Side-chain changes in a nanobody against a bacterial toxin 30 domain

Target, a bacterial toxin 30 domain-containing protein from Bacilli: MSRIPKEANKRVLTPQPGKVTEGFEYTWKTSEGAKMTVRVHGPDASAPAGSNAANDWVVRVQQGKKYLDPISGEFQPPGISRPNSEFYNEELINNTNIPIQAPKK

Starting nanobody: QVQLVESGGGLVQAGGSLRLSCGASGTSVDNLVVGWYRQASGKQRELVASILVLDIEAYADSVKGRFTISRDNAKNTVYLQMNSLKPEDTAVYYCKATSYGRPDGPTYWGQGTQVTVSS

The two are predicted to dock like this:
């Protein structure tokens, strides 16, 4: 259960009605120098319709500014999420929001 | 140096079970994102299952309910339990690991293990 190290900083996300209303974020730095962020949140009403983040509780795993793609198992660059970037990729962005079962119940 | 060694493949009758092992050396499986991928003859390699941070599991739709991925930190090994096997599961199975503890996130592949499911 505890893949998050005890030294990780835990932050409860500020509820935002109409957007994300529940969630947590863990941050830490690995002994090998990577900055890790694990963000878990409930459905985001402002996310694109039909997306993972709109429908489900999701986790997003970051190493620095890169996001984990669970299909490839590799961290993807941040430009995939910027609409004006040539690397913009909605399918890949969606995959980085990994559906999970709701933490309670 | 990080190395991954797959084992547990073989020939099995349809409806049978196998457990694949991906043994890691040179690092702890705690520091890895590990996935099982398979490649059938003449096809592209596809994700079968992966185990992520927080032990979050992801599965291909074709194997949900039949396959289970797990991690055993004491043995430094990731397992793929394959139940209710079908001939279409026949493939070479590879484990892939990505180190999330390092800034570059290096990836590693095993050499593969053959799984053959006879009708």
């Amino acid at each position: 259960m505890s893949r998050i190290p005890k030294e990780a900083n835990k932050r409860v996300l500020t509820p935002q009605p109409g957007k994300v209303t529940e969630g947590f974020e863990y941050t830490w730095k690995t002994s090998e120098g990577a900055k890790m962020t694990v963000r878990v949140h409930g459905p985001d009403a402002s996310a694109p319709a039909g997306s993972n983040a709109a429908n489900d509780w999701v986790v997003r795993v970051q190493q620095g500014k890169k996001y984990l793609d669970p299909i490839s198992g590799e961290f993807q660059p941040p430009g995939i999420s910027r609409p004006n970037s040539e690397f913009y990729n909605e399918e890949l962005i969606n995959n980085t929001n990994i559906p999970i079962q709701a933490p309670k119940k | 140096q990080v190395q991954l060694v797959e084992s547990g493949g073989g020939l099995v009758q349809a409806g049978g079970s196998l457990r694949l092992s991906c043994g890691a050396s040179g690092t702890s499986v705690d520091n890895l994102v590990v996935g099982w991928y398979r490649q059938a003859s003449g096809k592209q390699r596809e994700l079968v299952a992966s185990i992520l941070v927080l032990d979050i599991e992801a599965y291909a739709d074709s194997v949900k309910g039949r396959f289970t991925i797990s991690r055993d930190n004491a043995k430094n090994t990731v397992y793929l339990q394959m139940n209710s096997l079908k001939p279409e599961d026949t493939a070479v199975y590879y484990c892939k690991a990505t180190s999330y503890g390092r800034p570059d996130g290096p990836t590693y592949w095993g050499q593969g293990t053959q799984v053959t499911v006879s009708s």

The site lies mostly on target strands and adjoining loops. The binder's CDR2 covers a hydrophobic patch, with Leu52 against target Leu68 and Ile98, Val53 against Val61, Leu54 against Ile4, and Ile56 against Val59 and Ile100. CDR1 adds Val33, while framework Tyr37 and Leu47 meet the target loop around Ile71. CDR3 reaches from target Ser72 through Phe75, past Gln63, to the stretch from Thr30 to Met36. Numbering is sequential along each chain and follows no antibody scheme.

All structures and outcomes here come from structure prediction rather than measurement, and real binding may differ. Each candidate is built on the best design so far, the incumbent, and compared with it.

The first candidate combines P103Y and T107Y in CDR3 and is predicted to be neutral. Tyr103 keeps the proline's packing on target Gly33 and Ala34 and adds a hydrogen bond to the Gly33 backbone. Tyr107 rests against target Glu74, as the threonine does. Elsewhere, a backbone hydrogen bond to target Gln63 shifts from binder Tyr100 to Gly101, and the backbone of binder Asp30 bonds to target Arg3. The extra bonds bring no net gain, so the starting design remains the incumbent.

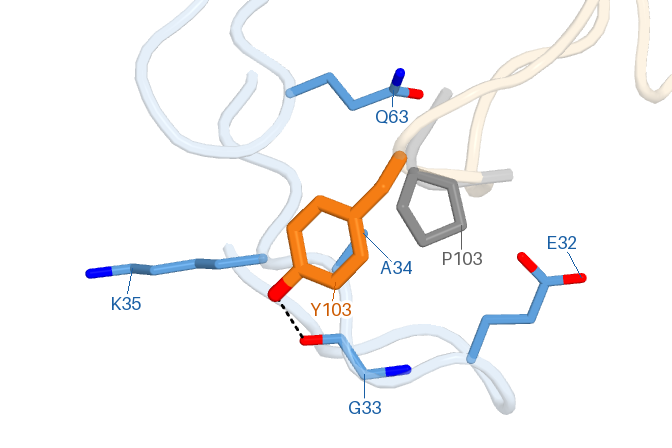
P103Y near target Gly33, Ala34 and Gln63, with the old side chain in gray, the new one in orange and target residues in blue. These views use one predicted model apiece and draw its polar contacts as dashes; the text follows the consensus of the predictions, so the two can differ.

With P103S, computed binding goes down sharply. The proline's contact with target Gly33 and Ala34 gives way to a complex that cannot be modelled with confidence. Serine offers less nonpolar surface and frees a backbone that proline restrains, and either effect could contribute.

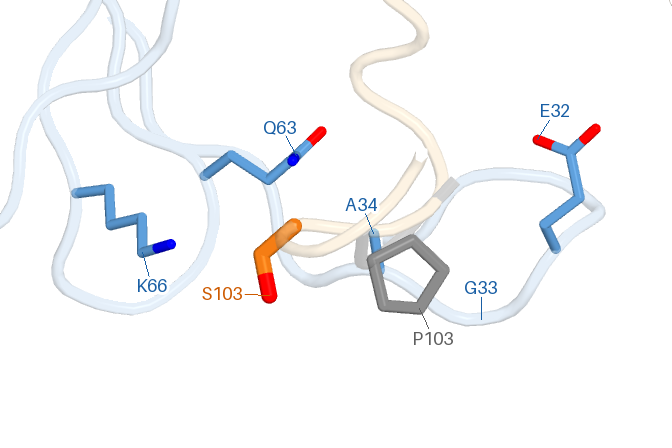
P103S beside target Glu32, Gly33 and Ala34.

P103R comes out behind in the prediction. Arginine might seem a partner for nearby target Glu32, but no reliable pose emerges to support that pairing. A long, charged side chain is probably a poor replacement for a ring lying against target Gly33 and Ala34.

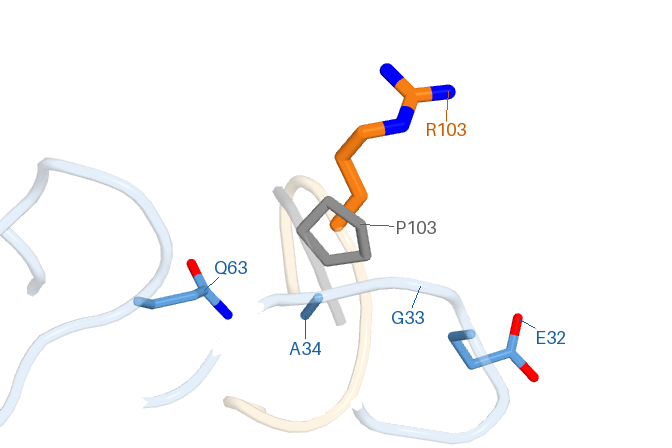
P103R with target Glu32, Gly33, Ala34 and Gln63.

Y100R, also in CDR3, is predicted to weaken binding greatly. In the incumbent, Tyr100 packs against target Met36 and Phe75 while its backbone bonds to Gln63. The candidate's placement is uncertain, but the likely cost is a charge where a sulfur-containing side chain and an aromatic ring favor a nonpolar partner.

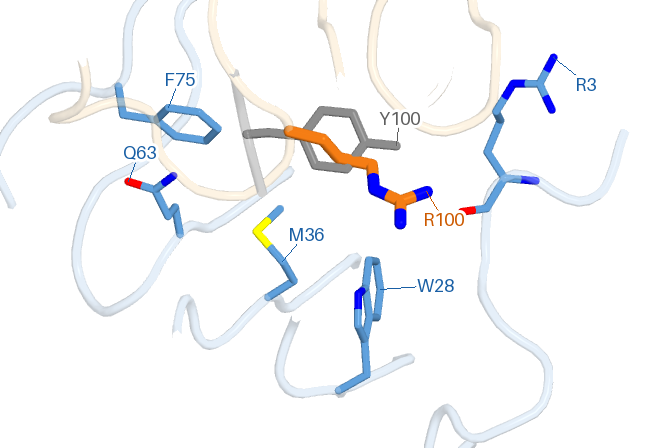
Y100R laid onto the incumbent's pose, near target Met36, Gln63 and Phe75.

Pairing D30N in CDR1 with L52F in CDR2 gives what is expected to be a weaker binder. Asp30 has no consistent target contact in the incumbent, whereas Leu52 sits against target Leu68 and Ile98. A rigid phenyl ring may fit there less well than leucine, but the candidate has no dependable pose and the two changes cannot be separated.

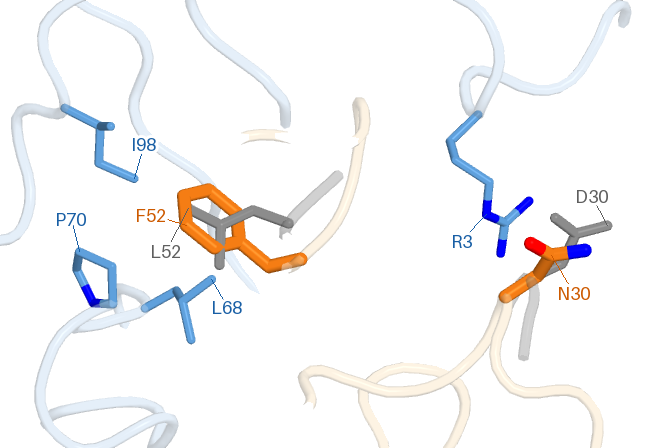
D30N and L52F with target Arg3, Leu68, Pro70 and Ile98.

T98R and Y100N together come out far behind in the prediction. Binder Thr98 normally hydrogen-bonds to the target Gly73 backbone and joins Tyr100 in covering target Phe75. Where the replacements would sit is unresolved. Disturbing both partners of that ring is a plausible cause, though each change's share is unknown.

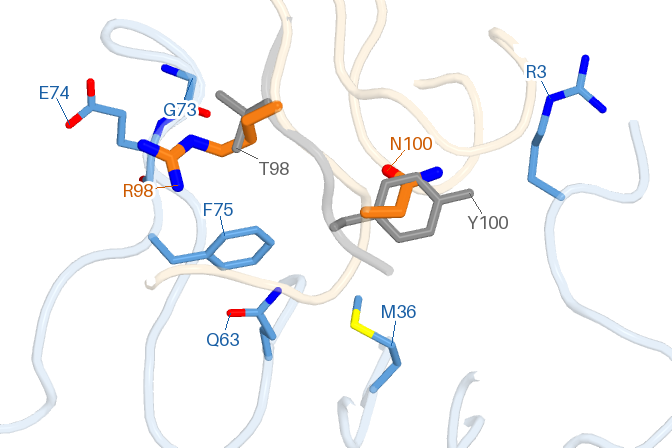
T98R and Y100N laid onto the incumbent's pose, near target Met36, Gly73, Glu74 and Phe75.

Y100L is predicted to be deleterious. Leucine keeps a hydrophobic side chain available for target Met36 and Phe75, yet the binder is no longer placed reliably. The loss is smaller than with arginine, suggesting that nonpolar character helps but that tyrosine's reach or flat ring matters too.

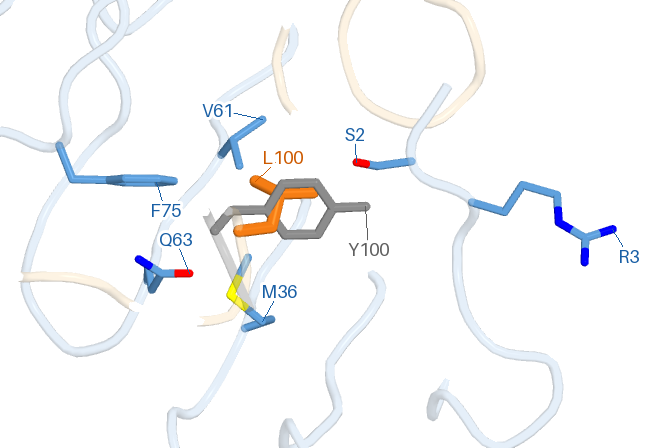
Y100L among target Met36, Val61, Gln63 and Phe75.

The P103H candidate is expected to be a much weaker binder. No trustworthy arrangement replaces the proline's packing on target Gly33 and Ala34. Since tyrosine is tolerated here, neither ring bulk nor loss of proline's rigidity is a sufficient explanation. Histidine's greater polarity may be the difference, in line with serine and arginine.

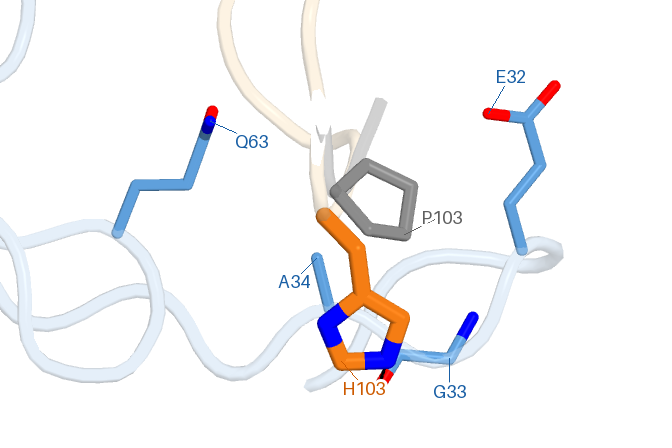
P103H next to target Glu32, Gly33 and Ala34.

Under L52R, computed binding falls steeply. Leucine's contacts with target Leu68 and Ile98 are hydrophobic, and an arginine in its place would presumably have to shed water without a compensating charge. The modelled complex is too uncertain to confirm this.

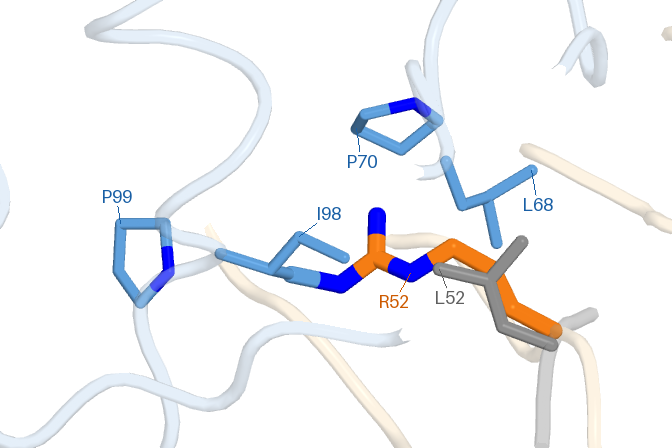
L52R near target Leu68, Pro70 and Ile98.

R102L in CDR3 is predicted to strengthen binding. Leucine, like arginine, lies against target Glu32 and bonds through its backbone to Gln63. The differences appear elsewhere: binder Val33 gains contact with target Gly73, binder Tyr100 reaches target Val61, and binder Asp104 forms a salt bridge with target Lys66. Arg102 makes no salt bridge with target Glu32, so its charge may be dispensable, and removing it may let the loop settle better. This candidate becomes the incumbent.

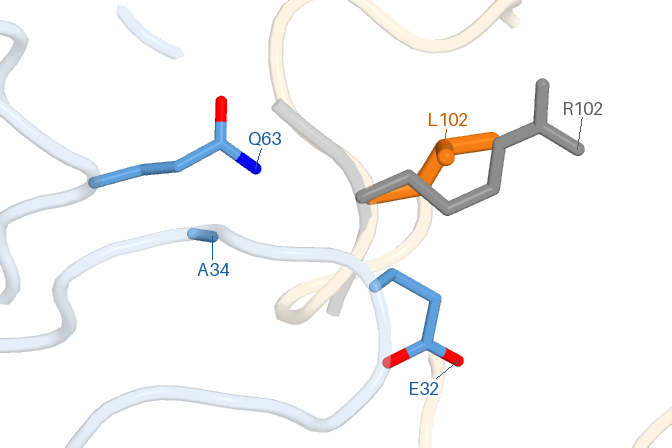
R102L with target Glu32, Ala34 and Gln63.

Adding L52Y and L102F puts the next candidate far behind in the prediction. The incumbent's Leu52 touches target Ile98 and its Leu102 touches target Glu32, while the aromatic version has no well-defined pose. Every candidate that replaces Leu52 has lost ground, which hints at a need for a modest aliphatic side chain, although Phe102 could also be responsible here.

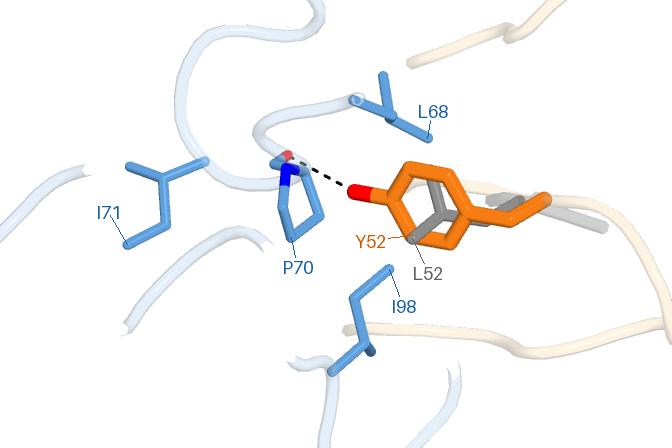
L52Y beside target Leu68, Pro70, Ile71 and Ile98.

L54K with G101Q is predicted to be strongly deleterious. In the incumbent, Leu54 packs against target Ile4 and shares a backbone-to-backbone hydrogen bond with Met1, and the binder's Gly101 backbone bonds to target Thr30. The new contacts cannot be read with confidence. Lysine may suit the nonpolar Ile4 poorly, but its effect is not isolated from the glutamine's.

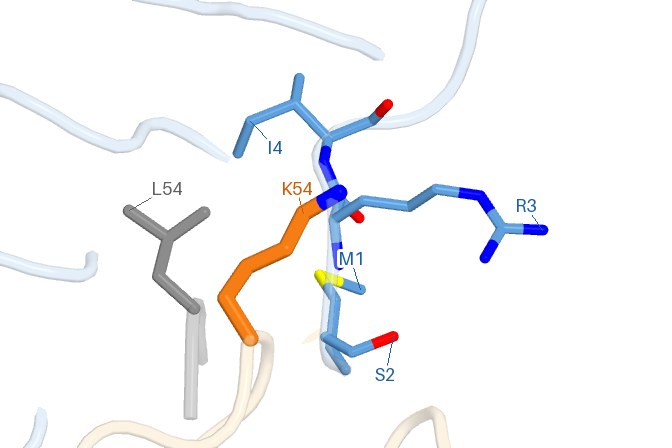
L54K laid onto the incumbent's pose, beside target Met1, Ser2, Arg3 and Ile4.

For L54I and D55K, computed binding drops a long way. Both original residues lie along the target's N-terminus, Leu54 at Met1 and Ile4 and Asp55 at Ser2, and the candidate finds no convincing placement. Isoleucine branches closer to the backbone, and lysine reverses a charge in the vicinity of target Arg3. Either might upset this edge of the interface.

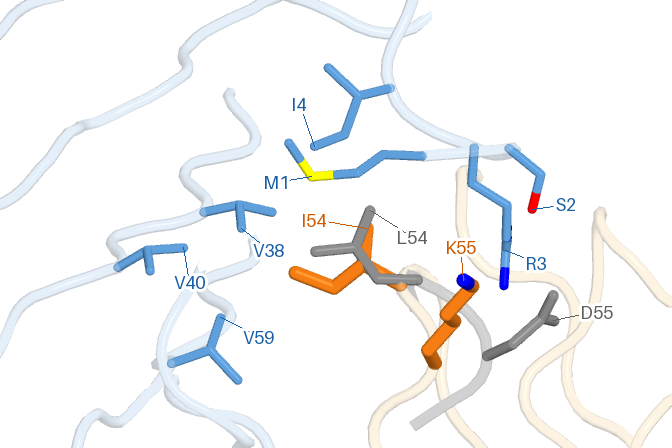
L54I and D55K with target Met1, Ser2, Arg3, Ile4 and Val59.

N31D in CDR1 comes out ahead in the prediction. Asn31 only grazes target Met1, and Asp31 has no persistent contact with the target, so the contacts do not explain the gain. The change is carried forward alongside R102L.

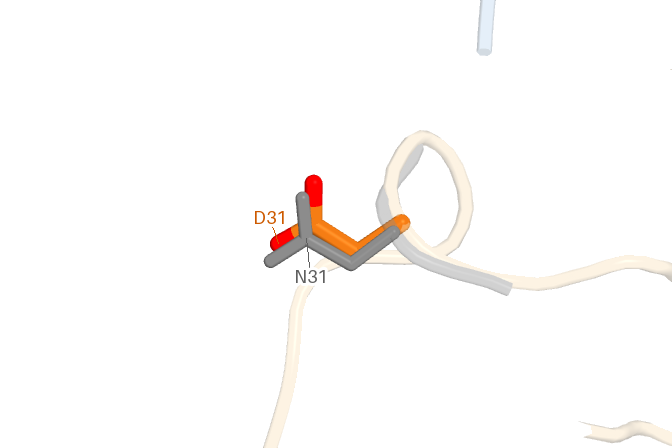
N31D, with no target residue close enough to be drawn.

With A58V in CDR2 and G101V in CDR3, the design is expected to be a stronger binder. Val58 just brushes target Pro70, where alanine has no stable contact. Val101 keeps the backbone hydrogen bond to target Thr30 and adds packing on Thr30 and Glu32, using a side chain that glycine lacks. Nearby, binder Pro103 regains contact with target Gly33, and the binder's Asp104 backbone bonds to target Gln63. Binder Tyr100 and Leu102 lose their packing on target Val61 and Glu32, respectively. The added nonpolar contact may account for the gain, but neither valine is tested alone. Both pass into the new incumbent.

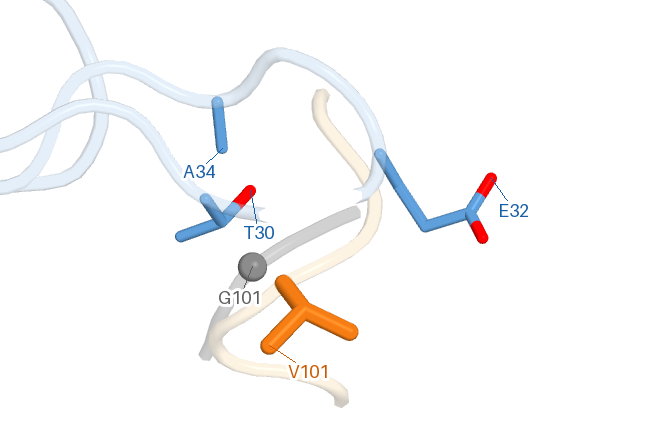
G101V near target Thr30, Glu32 and Ala34.

V58L leaves computed binding about where it is. The longer leucine makes fuller contact with target Pro70, but binder Ser50 loses its hydrogen bond to the backbone of that proline. The two effects may cancel, and the incumbent keeps Val58.

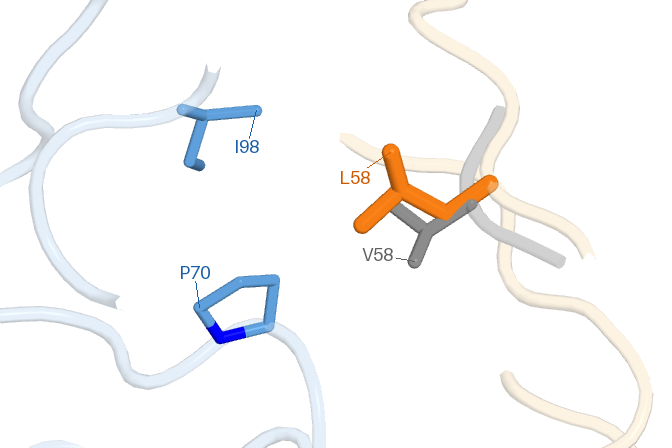
V58L beside target Pro70 and Ile98.

P103V comes out about level in the prediction. The incumbent's proline touches target Glu32, Gly33 and Ala34, while valine touches only Ala34. Binder Asp104 loses its backbone bond to target Gln63, and binder Leu52 recovers contact with target Leu68. Tolerance of valine fits the idea that this position mainly needs nonpolar surface. Pro103 stays.

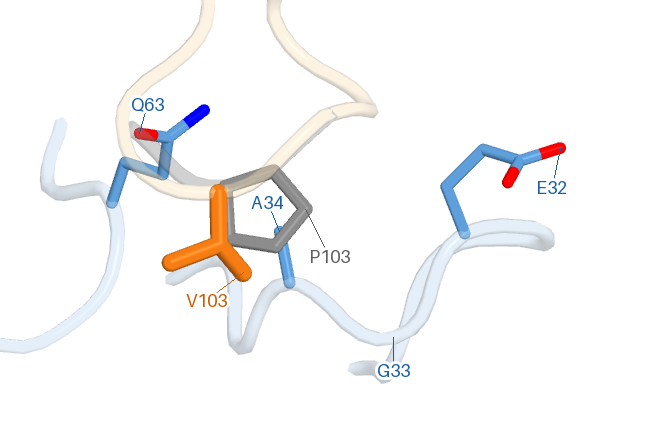
P103V with target Glu32, Gly33, Ala34 and Gln63.

K96T, at the base of CDR3, is predicted to weaken binding severely. Lys96 hydrogen-bonds to the target Ser72 backbone, lies along Glu74 and forms a salt bridge with it. Threonine, short and uncharged, holds none of these contacts. Binder Val33 also loses target Gly73, and renewed contact between binder Leu52 and target Leu68 does not make up the difference. Lysine's reach and charge probably both matter, and the change is dropped.

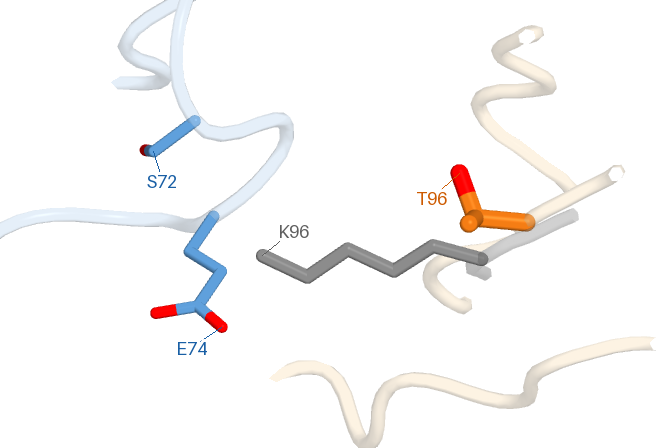
K96T near target Ser72 and Glu74.

The best design overall carries N31D, A58V, G101V and R102L. It comes out far ahead of the starting nanobody in the prediction, and its interface is modelled with confidence.

Final nanobody: QVQLVESGGGLVQAGGSLRLSCGASGTSVDDLVVGWYRQASGKQRELVASILVLDIEVYADSVKGRFTISRDNAKNTVYLQMNSLKPEDTAVYYCKATSYVLPDGPTYWGQGTQVTVSS

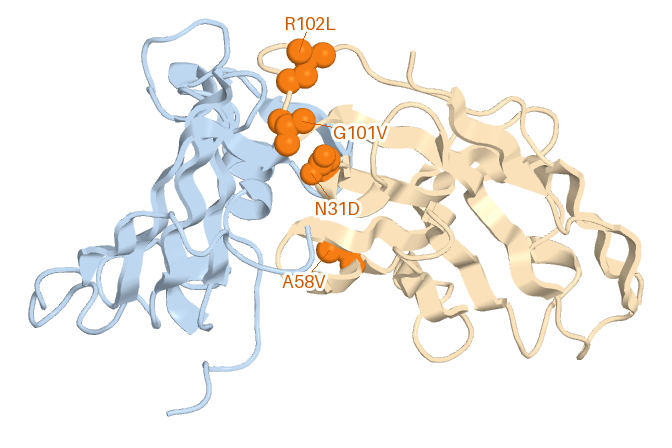
The whole final complex, with the target in pale blue, the binder in pale orange and the side chains that differ from the start as orange spheres.

Against this target, the predictions favor a CDR3 with a long, positive side chain at position 96 to meet target Glu74, and an aromatic one at 100 to cover target Met36 and Phe75. They favor nonpolar residues at binder positions 101 to 103, beside target Thr30 to Ala34, with the loop's backbone bonding to Thr30 and Gln63. Leucine is preferred to arginine at 102, and position 103 accepts proline, valine or tyrosine. Val101 is supported only together with Val58, and Asp31 is favored for reasons the contacts do not reveal.

In CDR2, the predictions favor keeping Leu52 against target Ile98, and Leu54 and Asp55 along the target's N-terminus, although the evidence for the latter two comes from paired changes. Binder Tyr37, Ser50 and Thr98 supply hydrogen bonds to the target backbone from Pro70 to Gly73, but none is tested alone. The changes to avoid, as modelled, are arginine at 52 or 100, leucine at 100, serine, histidine or arginine at 103, and a short, neutral residue in place of Lys96.